Designing a minibinder against a putative pentapeptide repeat protein

A tryptophan near the end of the chain is the landmark of this site, on a putative pentapeptide repeat protein from Microcoleaceae. Every structure and outcome here is computed, so any statement about binding is a prediction rather than a measurement.

Target: MNKKELLRLYAAGERIFARIKINDTALSGVDLSGINLSKAHLMAFNLSDANFSNANLSGARMLGTNLSGANLSGADLTDADCERSKTDNVILVATNLTGAKGFGSGIGAFICKTIEPGGEFVEGPDWIE

Starting binder: MRMTAEEVFEEARKEYEGDEEKQAFIEELRKVIRRYSRRHSSEETQKFLLKVALITLAVILKR

Computed backbone of the complex, before any changes:
Amino acid sequence: MNKKELLRLYAAGERIFARIKINDTALSGVDLSGINLSKAHLMAFNLSDANFSNANLSGARMLGTNLSGANLSGADLTDADCERSKTDNVILVATNLTGAKGFGSGIGAFICKTIEPGGEFVEGPDWIE
Amino acid sequence: MRMTAEEVFEEARKEYEGDEEKQAFIEELRKVIRRYSRRHSSEETQKFLLKVALITLAVILKR
């Protein structure tokens, strides 16, 4: 599926894109709130400044993905592969990172009421400096 | 039409008047935002802080 088709279907109300392969990795600034991208192939994608609020990203392959500035509030990233991902200024509010591999909050990341990869709950609000 | 972070917090205090738990959270968030804002004065950072305030208040307080 190409990027234009994904965005067209999303604008039409489609939310279920589990296990999807997208042939264009440039998705900076997109609004994909509530999308189901569980187990999607997102390796080396540019998702900077994207809105993934309430998204299902569980089990997604996100190796080398740029999440800088992304809104992950309410998102499910359980068991996602986030090795080598960029997370500067990422917004983690009510986010579930349980089992996420390699997810490290970058500089300027904001965290509040979020479950960290090891399962520990971070009350926040707090900044990662 | 862009509000400042302080205006956002004032609106939140009015909306949840009488809710002590939510008022405490609003004040705690405001303190954390202000501390960061004092260290990072760029316009880009101020826009980011406003975004963080709006998202956090919406997600945490709308229950």
């Amino acid at each position: 599926m190409n990027k234009k088709e994904l965005l067209r279907l999303y604008a039409a109300g489609e939310r279920i894109f589990a296990r999807i392969k997208i042939n264009d990795t440039a998705l900076s600034g997109v609004d994909l709130s509530g999308i189901n991208l569980s187990k999607a192939h997102l390796m080396a994608f540019n998702l900077s400044d994207a809105n993934f609020s309430n998204a299902n990203l569980s089990g997604a392959r996100m190796l080398g993905t740029n999440l800088s500035g992304a809104n992950l509030s309410g998102a499910d990233l359980t068991d996602a592969d986030c090795e080598r991902s960029k997370t500067d200024n990422v917004i983690l509010v009510a986010t579930n990172l349980t089992g996420a591999k390699g997810f490290g909050s970058g500089i300027g990341a904001f965290i509040c009421k979020t479950i960290e990869p090891g399962g520990e709950f971070v009350e926040g609000p707090d900044w990662i400096e | 039409m862009r509000m400042t972070a302080e205006e956002v917090f004032e609106e939140a205090r009015k909306e949840y008047e009488g809710d002590e738990e939510k008022q405490a959270f609003i004040e705690e968030l405001r303190k954390v935002i202000r501390r960061y804002s004092r260290r990072h004065s760029s316009e880009e950072t101020q826009k980011f802080l406003l975004k963080v305030a709006l998202i956090t208040l919406a997600v945490i307080l709308k229950r």

That tryptophan, Trp127, lies in a strand, as do the target's Ile91, Val93 and Phe110. The 63-residue binder faces them with helix 2 (including positions 25–39) and helix 3 (including 46–60). Edits name binder residues; the partners they touch belong to the target. Each step builds on the best design so far and is compared with it.

What does p.Leu29Arg + p.Val32Ala + p.Phe48Lys + p.Ile60Leu do? Leu29 touches Phe110 and Pro125, Val32 meets Pro125 and Trp127, Phe48 covers Asn89, Ile91 and Trp127, and Ile60 reaches Val93 and Lys113. The modelled interface deteriorates sharply, leaving no reliable placement. Two new charges facing largely nonpolar surface are a plausible cause.

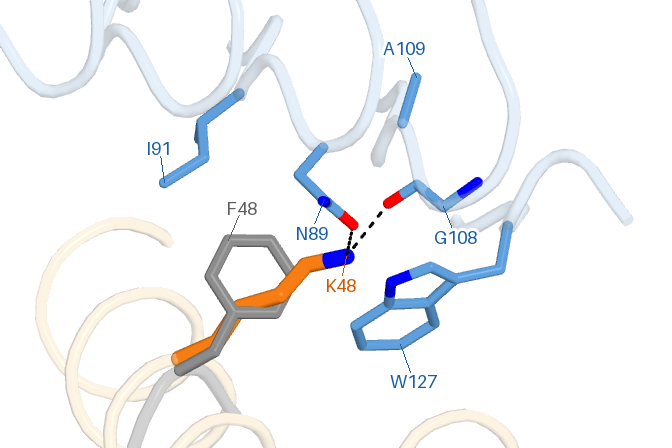
The p.Phe48Lys edit near Asn89, Ile91 and Trp127, with the old side chain gray, the new one orange and target residues blue. In every panel, a dashed line is a polar contact in that particular model; only those that persist from model to model count as bonds in the text.

How does p.Glu28Trp + p.Arg39Lys + p.Leu49Phe + p.Val52Asp fare? Glu28 touches Pro125, Arg39 forms a salt bridge with Glu129, Leu49 meets Trp127, and Val52 nestles among Ile91, Phe110 and Trp127. The modelled interface deteriorates severely, and the binder's position becomes uncertain. Asp52 is the likeliest culprit, since burying a carboxylate among hydrophobic groups is costly.

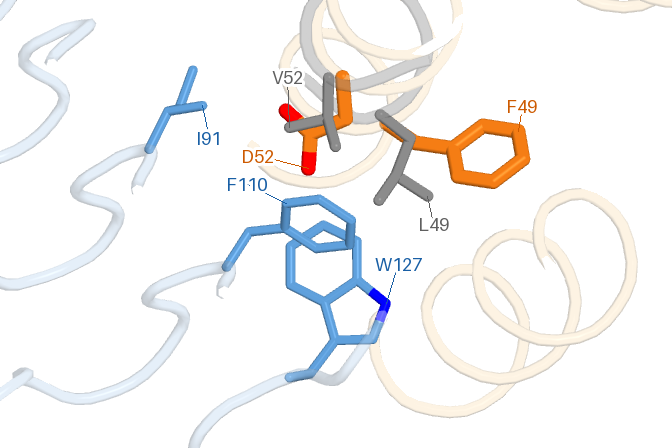
The p.Val52Asp and p.Leu49Phe edits, overlaid on the earlier pose, beside Ile91, Phe110 and Trp127.

What follows from p.Glu15Arg + p.Glu28Arg + p.Val32Ala + p.Val59Thr? Glu15, in helix 1, has no partner; Glu28 and Val32 share Pro125, and Val59 touches Val93. A large deterioration leaves the modelled interface undefined. The two charge reversals may matter, but no contacts are available to show it.

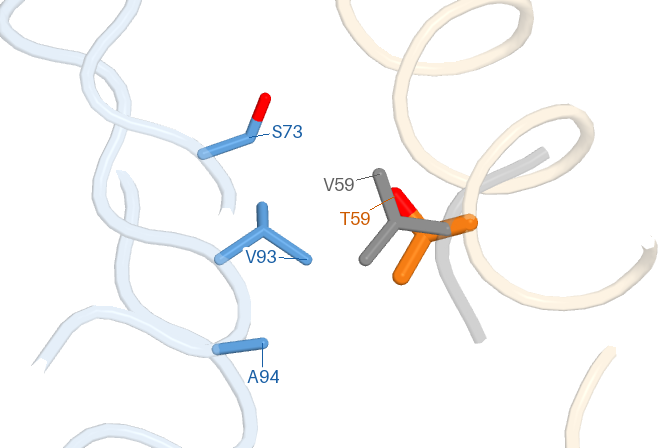
The p.Val59Thr edit, overlaid on the earlier pose, beside Ser73, Val93 and Ala94.

And p.Glu27Arg + p.Val32Ala + p.Tyr36Leu + p.Ile55Val? Glu27 makes no contact, Val32 and Tyr36 flank Trp127, and Ile55 rests against Asn71 and Ile91. The modelled interface deteriorates greatly. Leu36 keeps Trp127, but Ala32 loses it and Val55 loses Ile91. The binder's Leu29 also leaves Phe110 and its Val52 leaves Trp127, suggesting a looser central fit.

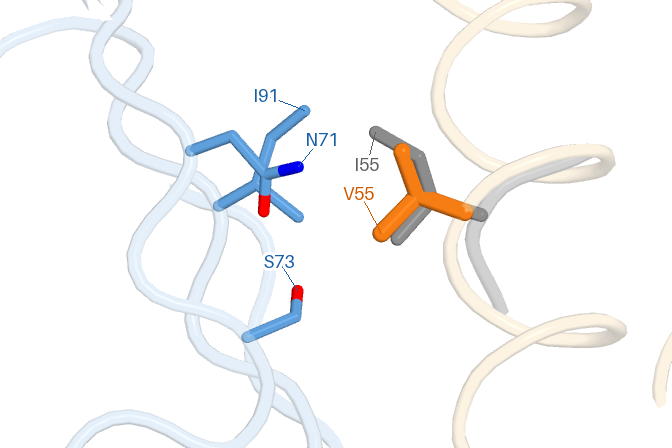
The p.Ile55Val edit beside Asn71, Ser73 and Ile91.

What comes of p.Phe25His + p.Tyr36Phe + p.Phe48Met + p.Val59Ala? The original residues touch Cys112, Trp127, the Ile91 patch and Val93, respectively. The modelled interface deteriorates steeply, with no dependable pose. Thinning nonpolar coverage at several points may be responsible.

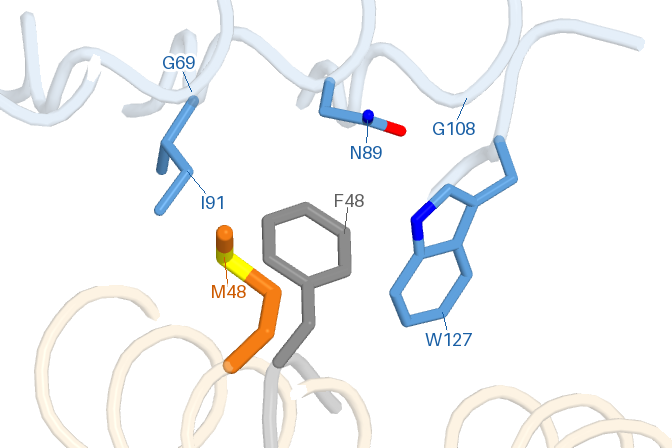
The p.Phe48Met edit beside Asn89, Ile91 and Trp127.

How about p.Phe25Ile + p.Glu28Leu + p.Leu29Tyr + p.Ile60Ala? The first three positions line Cys112, Pro125 and Phe110, while Ile60 meets Val93 and Lys113. Here the modelled interface deteriorates so far that docking is uncertain. Tyr29 might crowd Phe110, and Ala60 could leave Val93 less covered.

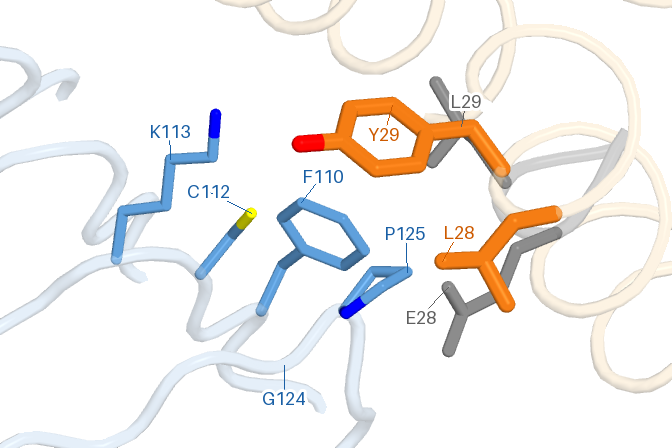
The p.Leu29Tyr and p.Glu28Leu edits near Phe110, Cys112 and Pro125.

What happens with p.Val32Ala + p.Tyr36Leu + p.Gln46Lys + p.Ile55Val? Val32 and Tyr36 contact Trp127, Gln46 has no partner, and Ile55 covers Asn71 and Ile91. The modelled interface deteriorates heavily. Ala32 keeps only Pro125, Leu36 still meets Trp127, and Val55 merely grazes its neighbours. This trio of smaller residues has now done poorly twice, which points to it more than to the accompanying charges.

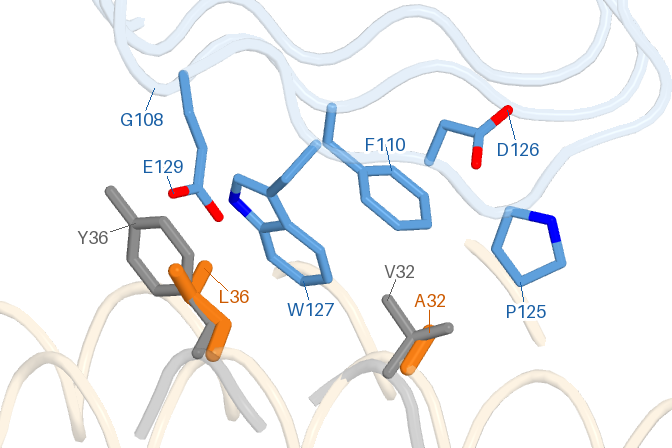
The p.Val32Ala and p.Tyr36Leu edits near Pro125, Asp126 and Trp127.

Where does p.Phe25Val + p.Glu28Ala + p.Arg39Phe + p.Thr56Ser lead? Phe25 touches Cys112, Glu28 touches Pro125, Arg39 pairs with Glu129, and Thr56 meets Val93 and Phe110. The result is a major deterioration of the modelled interface. Ala28 retains Pro125, but Val25 and Phe39 lose their partners, and Ser56, lacking threonine's methyl group, only brushes its own. These losses probably add up.

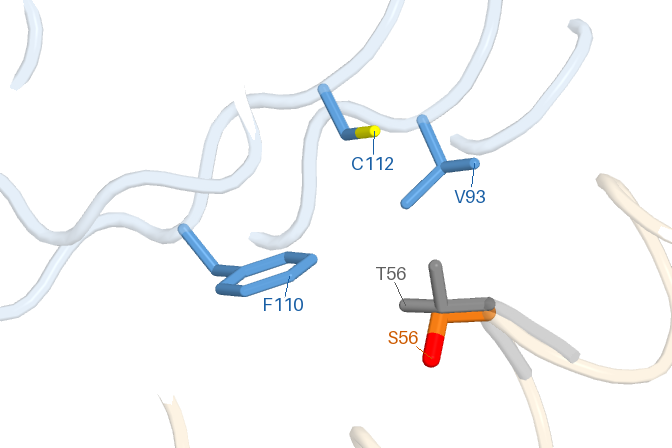
The p.Thr56Ser edit beside Val93, Phe110 and Cys112.

What about p.Glu28Thr + p.Tyr36Phe + p.Lys51Leu + p.Val59Ile? These positions touch Pro125, Trp127, Ile91 and Val93, in that order. The modelled interface deteriorates drastically and no trustworthy arrangement emerges. The cause is unclear, but extra hydrophobicity is evidently not enough.

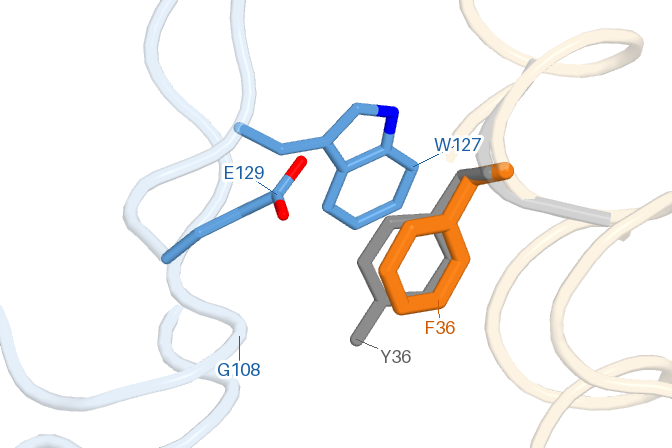
The p.Tyr36Phe edit, overlaid on the earlier pose, near Trp127 and Glu129.

How does p.Val32Ser + p.Tyr36His + p.Phe48Val + p.Val59Gln compare? The first three old residues surround Trp127, and Val59 touches Val93. The modelled interface is essentially unchanged, and the starting design stays. Val48 loses contact, but Ser32 hydrogen-bonds to Trp127, His36 lies against it, and Gln59 meets Ser73 and Val93 while hydrogen-bonding to the target's Asn54. Polar contacts may offset the missing ring.

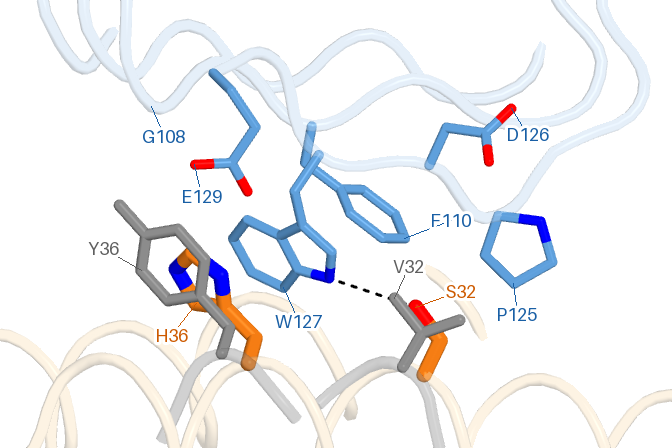
The p.Val32Ser and p.Tyr36His edits near Pro125, Asp126 and Trp127.

What results from p.Val32Ala + p.Arg39Lys + p.Phe48Tyr + p.Val59Thr? Val32 meets Pro125 and Trp127, Arg39 pairs with Glu129, Phe48 covers Asn89, Ile91 and Trp127, and Val59 touches Val93. The modelled interface improves, making this the best design so far. Tyr48 keeps the ring's contacts and adds hydrogen bonds to Trp127 and the Gly108 backbone, while Thr59 adds Ser73. Ala32 keeps only Pro125 and Lys39 grazes Glu129, but the binder's Ile33 now reaches Trp127 and its Lys51 bonds to the Gly69 backbone. Tyrosine's hydroxyl is an attractive explanation, though the four edits are carried forward together.

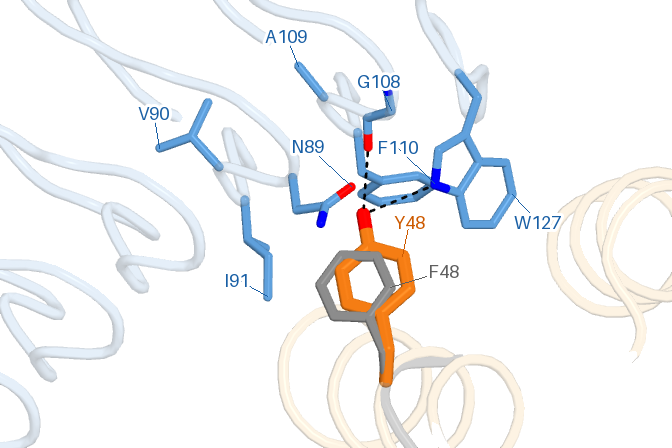
The p.Phe48Tyr edit among Asn89, Ile91, Gly108 and Trp127.

What does p.Lys39Ile + p.Tyr48Ile + p.Thr59Leu + p.Ile60Glu bring? Lys39 lies near Glu129, Tyr48 bonds to Gly108 and Trp127, and Thr59 and Ile60 share Val93. The modelled interface deteriorates badly, without a credible pose. Ile48 cannot supply those hydrogen bonds, and a charge beside Val93 may compound the loss.

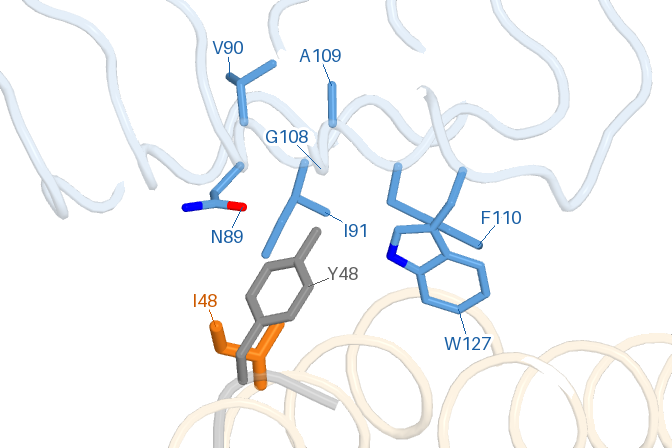
The p.Tyr48Ile edit among Asn89, Ile91, Gly108 and Trp127.

And p.Glu28Ile + p.Ala32Gly + p.Leu49Val + p.Ile55Met? Glu28 and Ala32 touch Pro125, Leu49 meets Trp127, and Ile55 covers Asn71 and Ile91. The modelled interface deteriorates by a wide margin. Ile28 keeps Pro125, but Gly32 only skims Trp127, Val49 falls short of it, and Met55 retains just Asn71. Besides this thinner packing, glycine may destabilize helix 2.

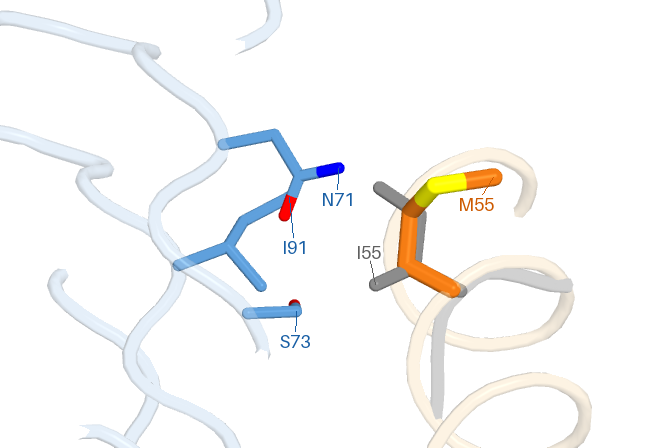
The p.Ile55Met edit beside Asn71, Ser73 and Ile91.

How does p.Leu29Ala + p.Ala32Leu + p.Tyr36Leu + p.Ile55Thr turn out? Leu29 touches Phe110 and shares Pro125 with Ala32; Tyr36 meets Trp127, and Ile55 meets Asn71 and Ile91. A large deterioration of the modelled interface follows. Ala29 loses Phe110, Leu32 adds Asp126, Leu36 keeps Trp127, and Thr55 shifts to Val93. The binder's Ile33 also leaves Trp127, so the redistributed bulk probably seats helix 2 less well.

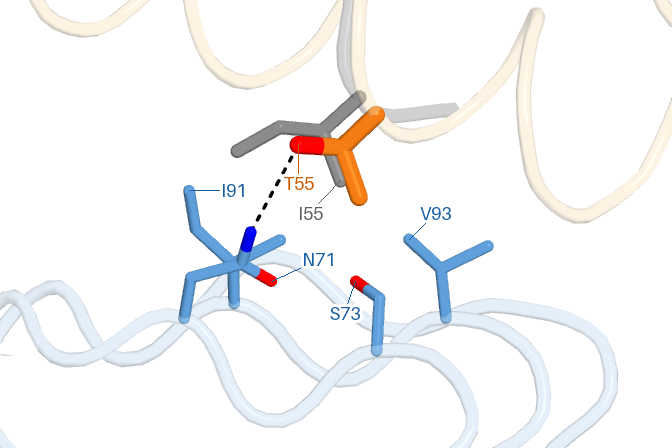
The p.Ile55Thr edit near Asn71, Ile91 and Val93.

What is the effect of p.Leu29Met + p.Lys39Arg + p.Leu49Phe + p.Ile55Ala? Leu29 contacts Phe110 and Pro125, Lys39 grazes Glu129, Leu49 touches Trp127, and Ile55 covers Asn71 and Ile91. The modelled interface holds level, and these edits are not kept. Met29 and Phe49 preserve their partners, and Arg39 restores the salt bridge, perhaps compensating for Ala55's faint contacts. Bulk at 55 therefore seems dispensable in this combination.

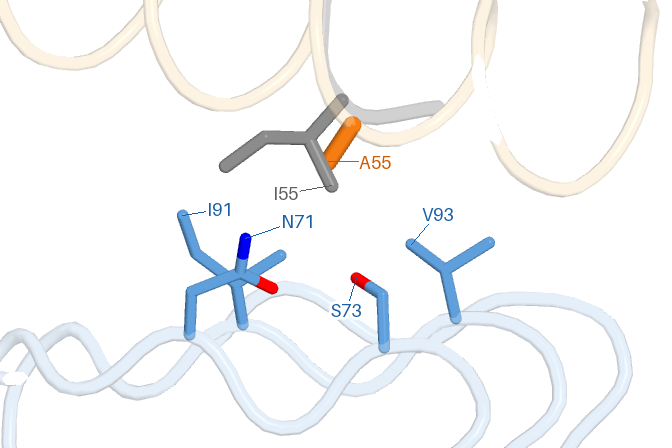
The p.Ile55Ala edit near Asn71, Ser73, Ile91 and Val93.

What follows p.Leu29Met + p.Ala32Tyr + p.Tyr36Phe + p.Ile60Met? Leu29 and Ala32 share Pro125, Tyr36 touches Trp127, and Ile60 meets Val93 and Lys113. The modelled interface deteriorates sharply. Both methionines keep the old contacts, but Tyr32 takes up Trp127 while the binder's Phe36 and Ile33 lose it. The large ring at 32 may push its neighbours away.

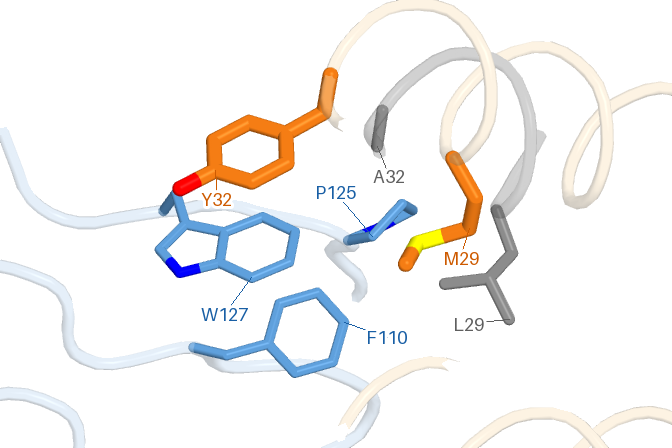
The p.Leu29Met and p.Ala32Tyr edits beside Phe110, Pro125 and Trp127.

How about p.Glu28Met + p.Tyr48Ile + p.Leu49Glu + p.Lys51Tyr? Glu28 touches Pro125, Tyr48 and Leu49 contact Trp127, and Lys51 meets Ile91 and bonds to Gly69. The modelled interface deteriorates, though less drastically. Met28 keeps Pro125 and Tyr51 keeps Ile91, but the Gly69 bond disappears, Ile48 scarcely reaches Trp127, and Glu49 disengages. Weaker coverage of the tryptophan probably contributes.

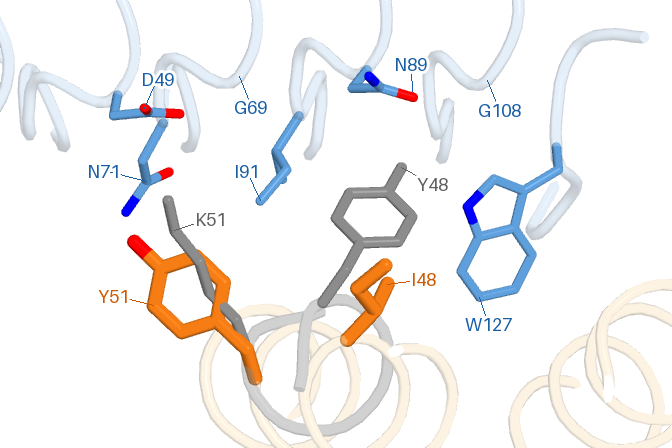
The p.Tyr48Ile and p.Lys51Tyr edits near Gly69, Ile91 and Trp127.

What does p.Arg2Pro + p.Glu28Ala + p.Lys47Arg + p.Lys62Gly do? Only Glu28 has a partner, Pro125; Lys47 sits in helix 3, and Arg2 and Lys62 in the terminal loops. The modelled interface improves, and all four edits are kept. Ala28 still touches Pro125, and the others remain out of contact. The binder's Tyr36 gains a hydrogen bond to Asn89, Tyr48 trades the Gly108 backbone for that of Asn89, and Ala32 leaves Pro125. A subtle reseating may help, but the contacts do not identify which edit causes it.

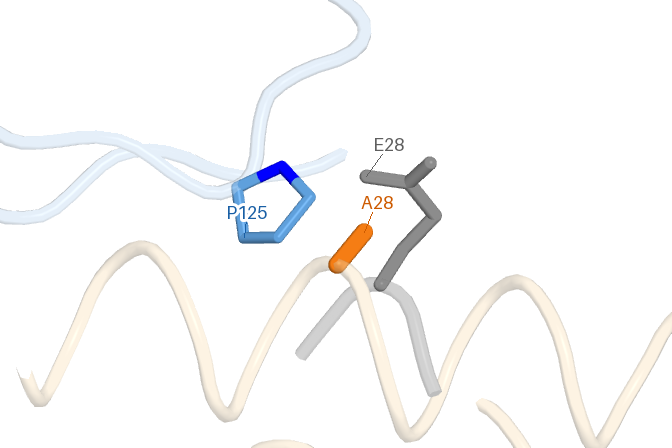
The p.Glu28Ala edit beside Pro125.

This is the best design overall, with a confidently predicted interface that improves on the start. It carries p.Arg2Pro + p.Glu28Ala + p.Val32Ala + p.Arg39Lys + p.Lys47Arg + p.Phe48Tyr + p.Val59Thr + p.Lys62Gly.

Final binder: MPMTAEEVFEEARKEYEGDEEKQAFIEALRKAIRRYSRKHSSEETQRYLLKVALITLATILGR

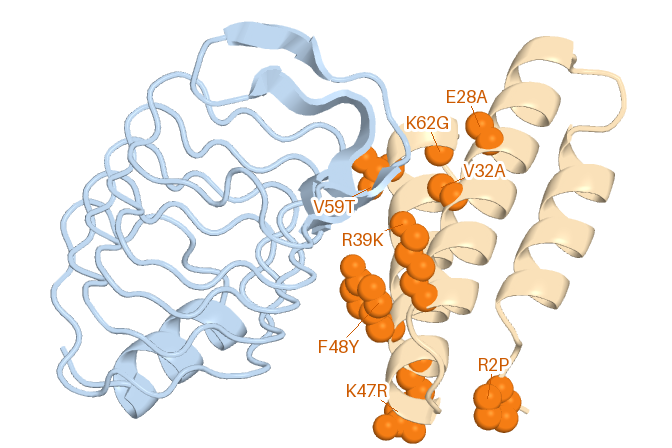
The whole final complex, with the target pale blue, the binder pale orange and side chains that differ from the start as orange spheres.

The predictions favor surrounding the target's Trp127 with the binder's Ile33, Tyr36, Tyr48, Leu49 and Val52, with both tyrosines also hydrogen-bonding to Asn89. They favor nonpolar coverage of the target's Ile91, Val93, Phe110 and Cys112, supplied by the binder's Phe25, Leu29, Val52, Ile55, Ile60 and the methyl-bearing Thr56. Alanine suffices at binder positions 28 and 32, and threonine or glutamine fits at 59. At the rim, the binder's Arg35 and Lys39 pair with the target's Asp126 and Glu129, and its Lys51 bonds to the Gly69 backbone.

Because edits always come in groups, the cautions are inferences. The predictions disfavor charges at binder positions 29, 48, 49, 52 and 60, leucine or phenylalanine at 36, glycine or bulky residues at 32, and trimming several contacting side chains without adding contacts in return.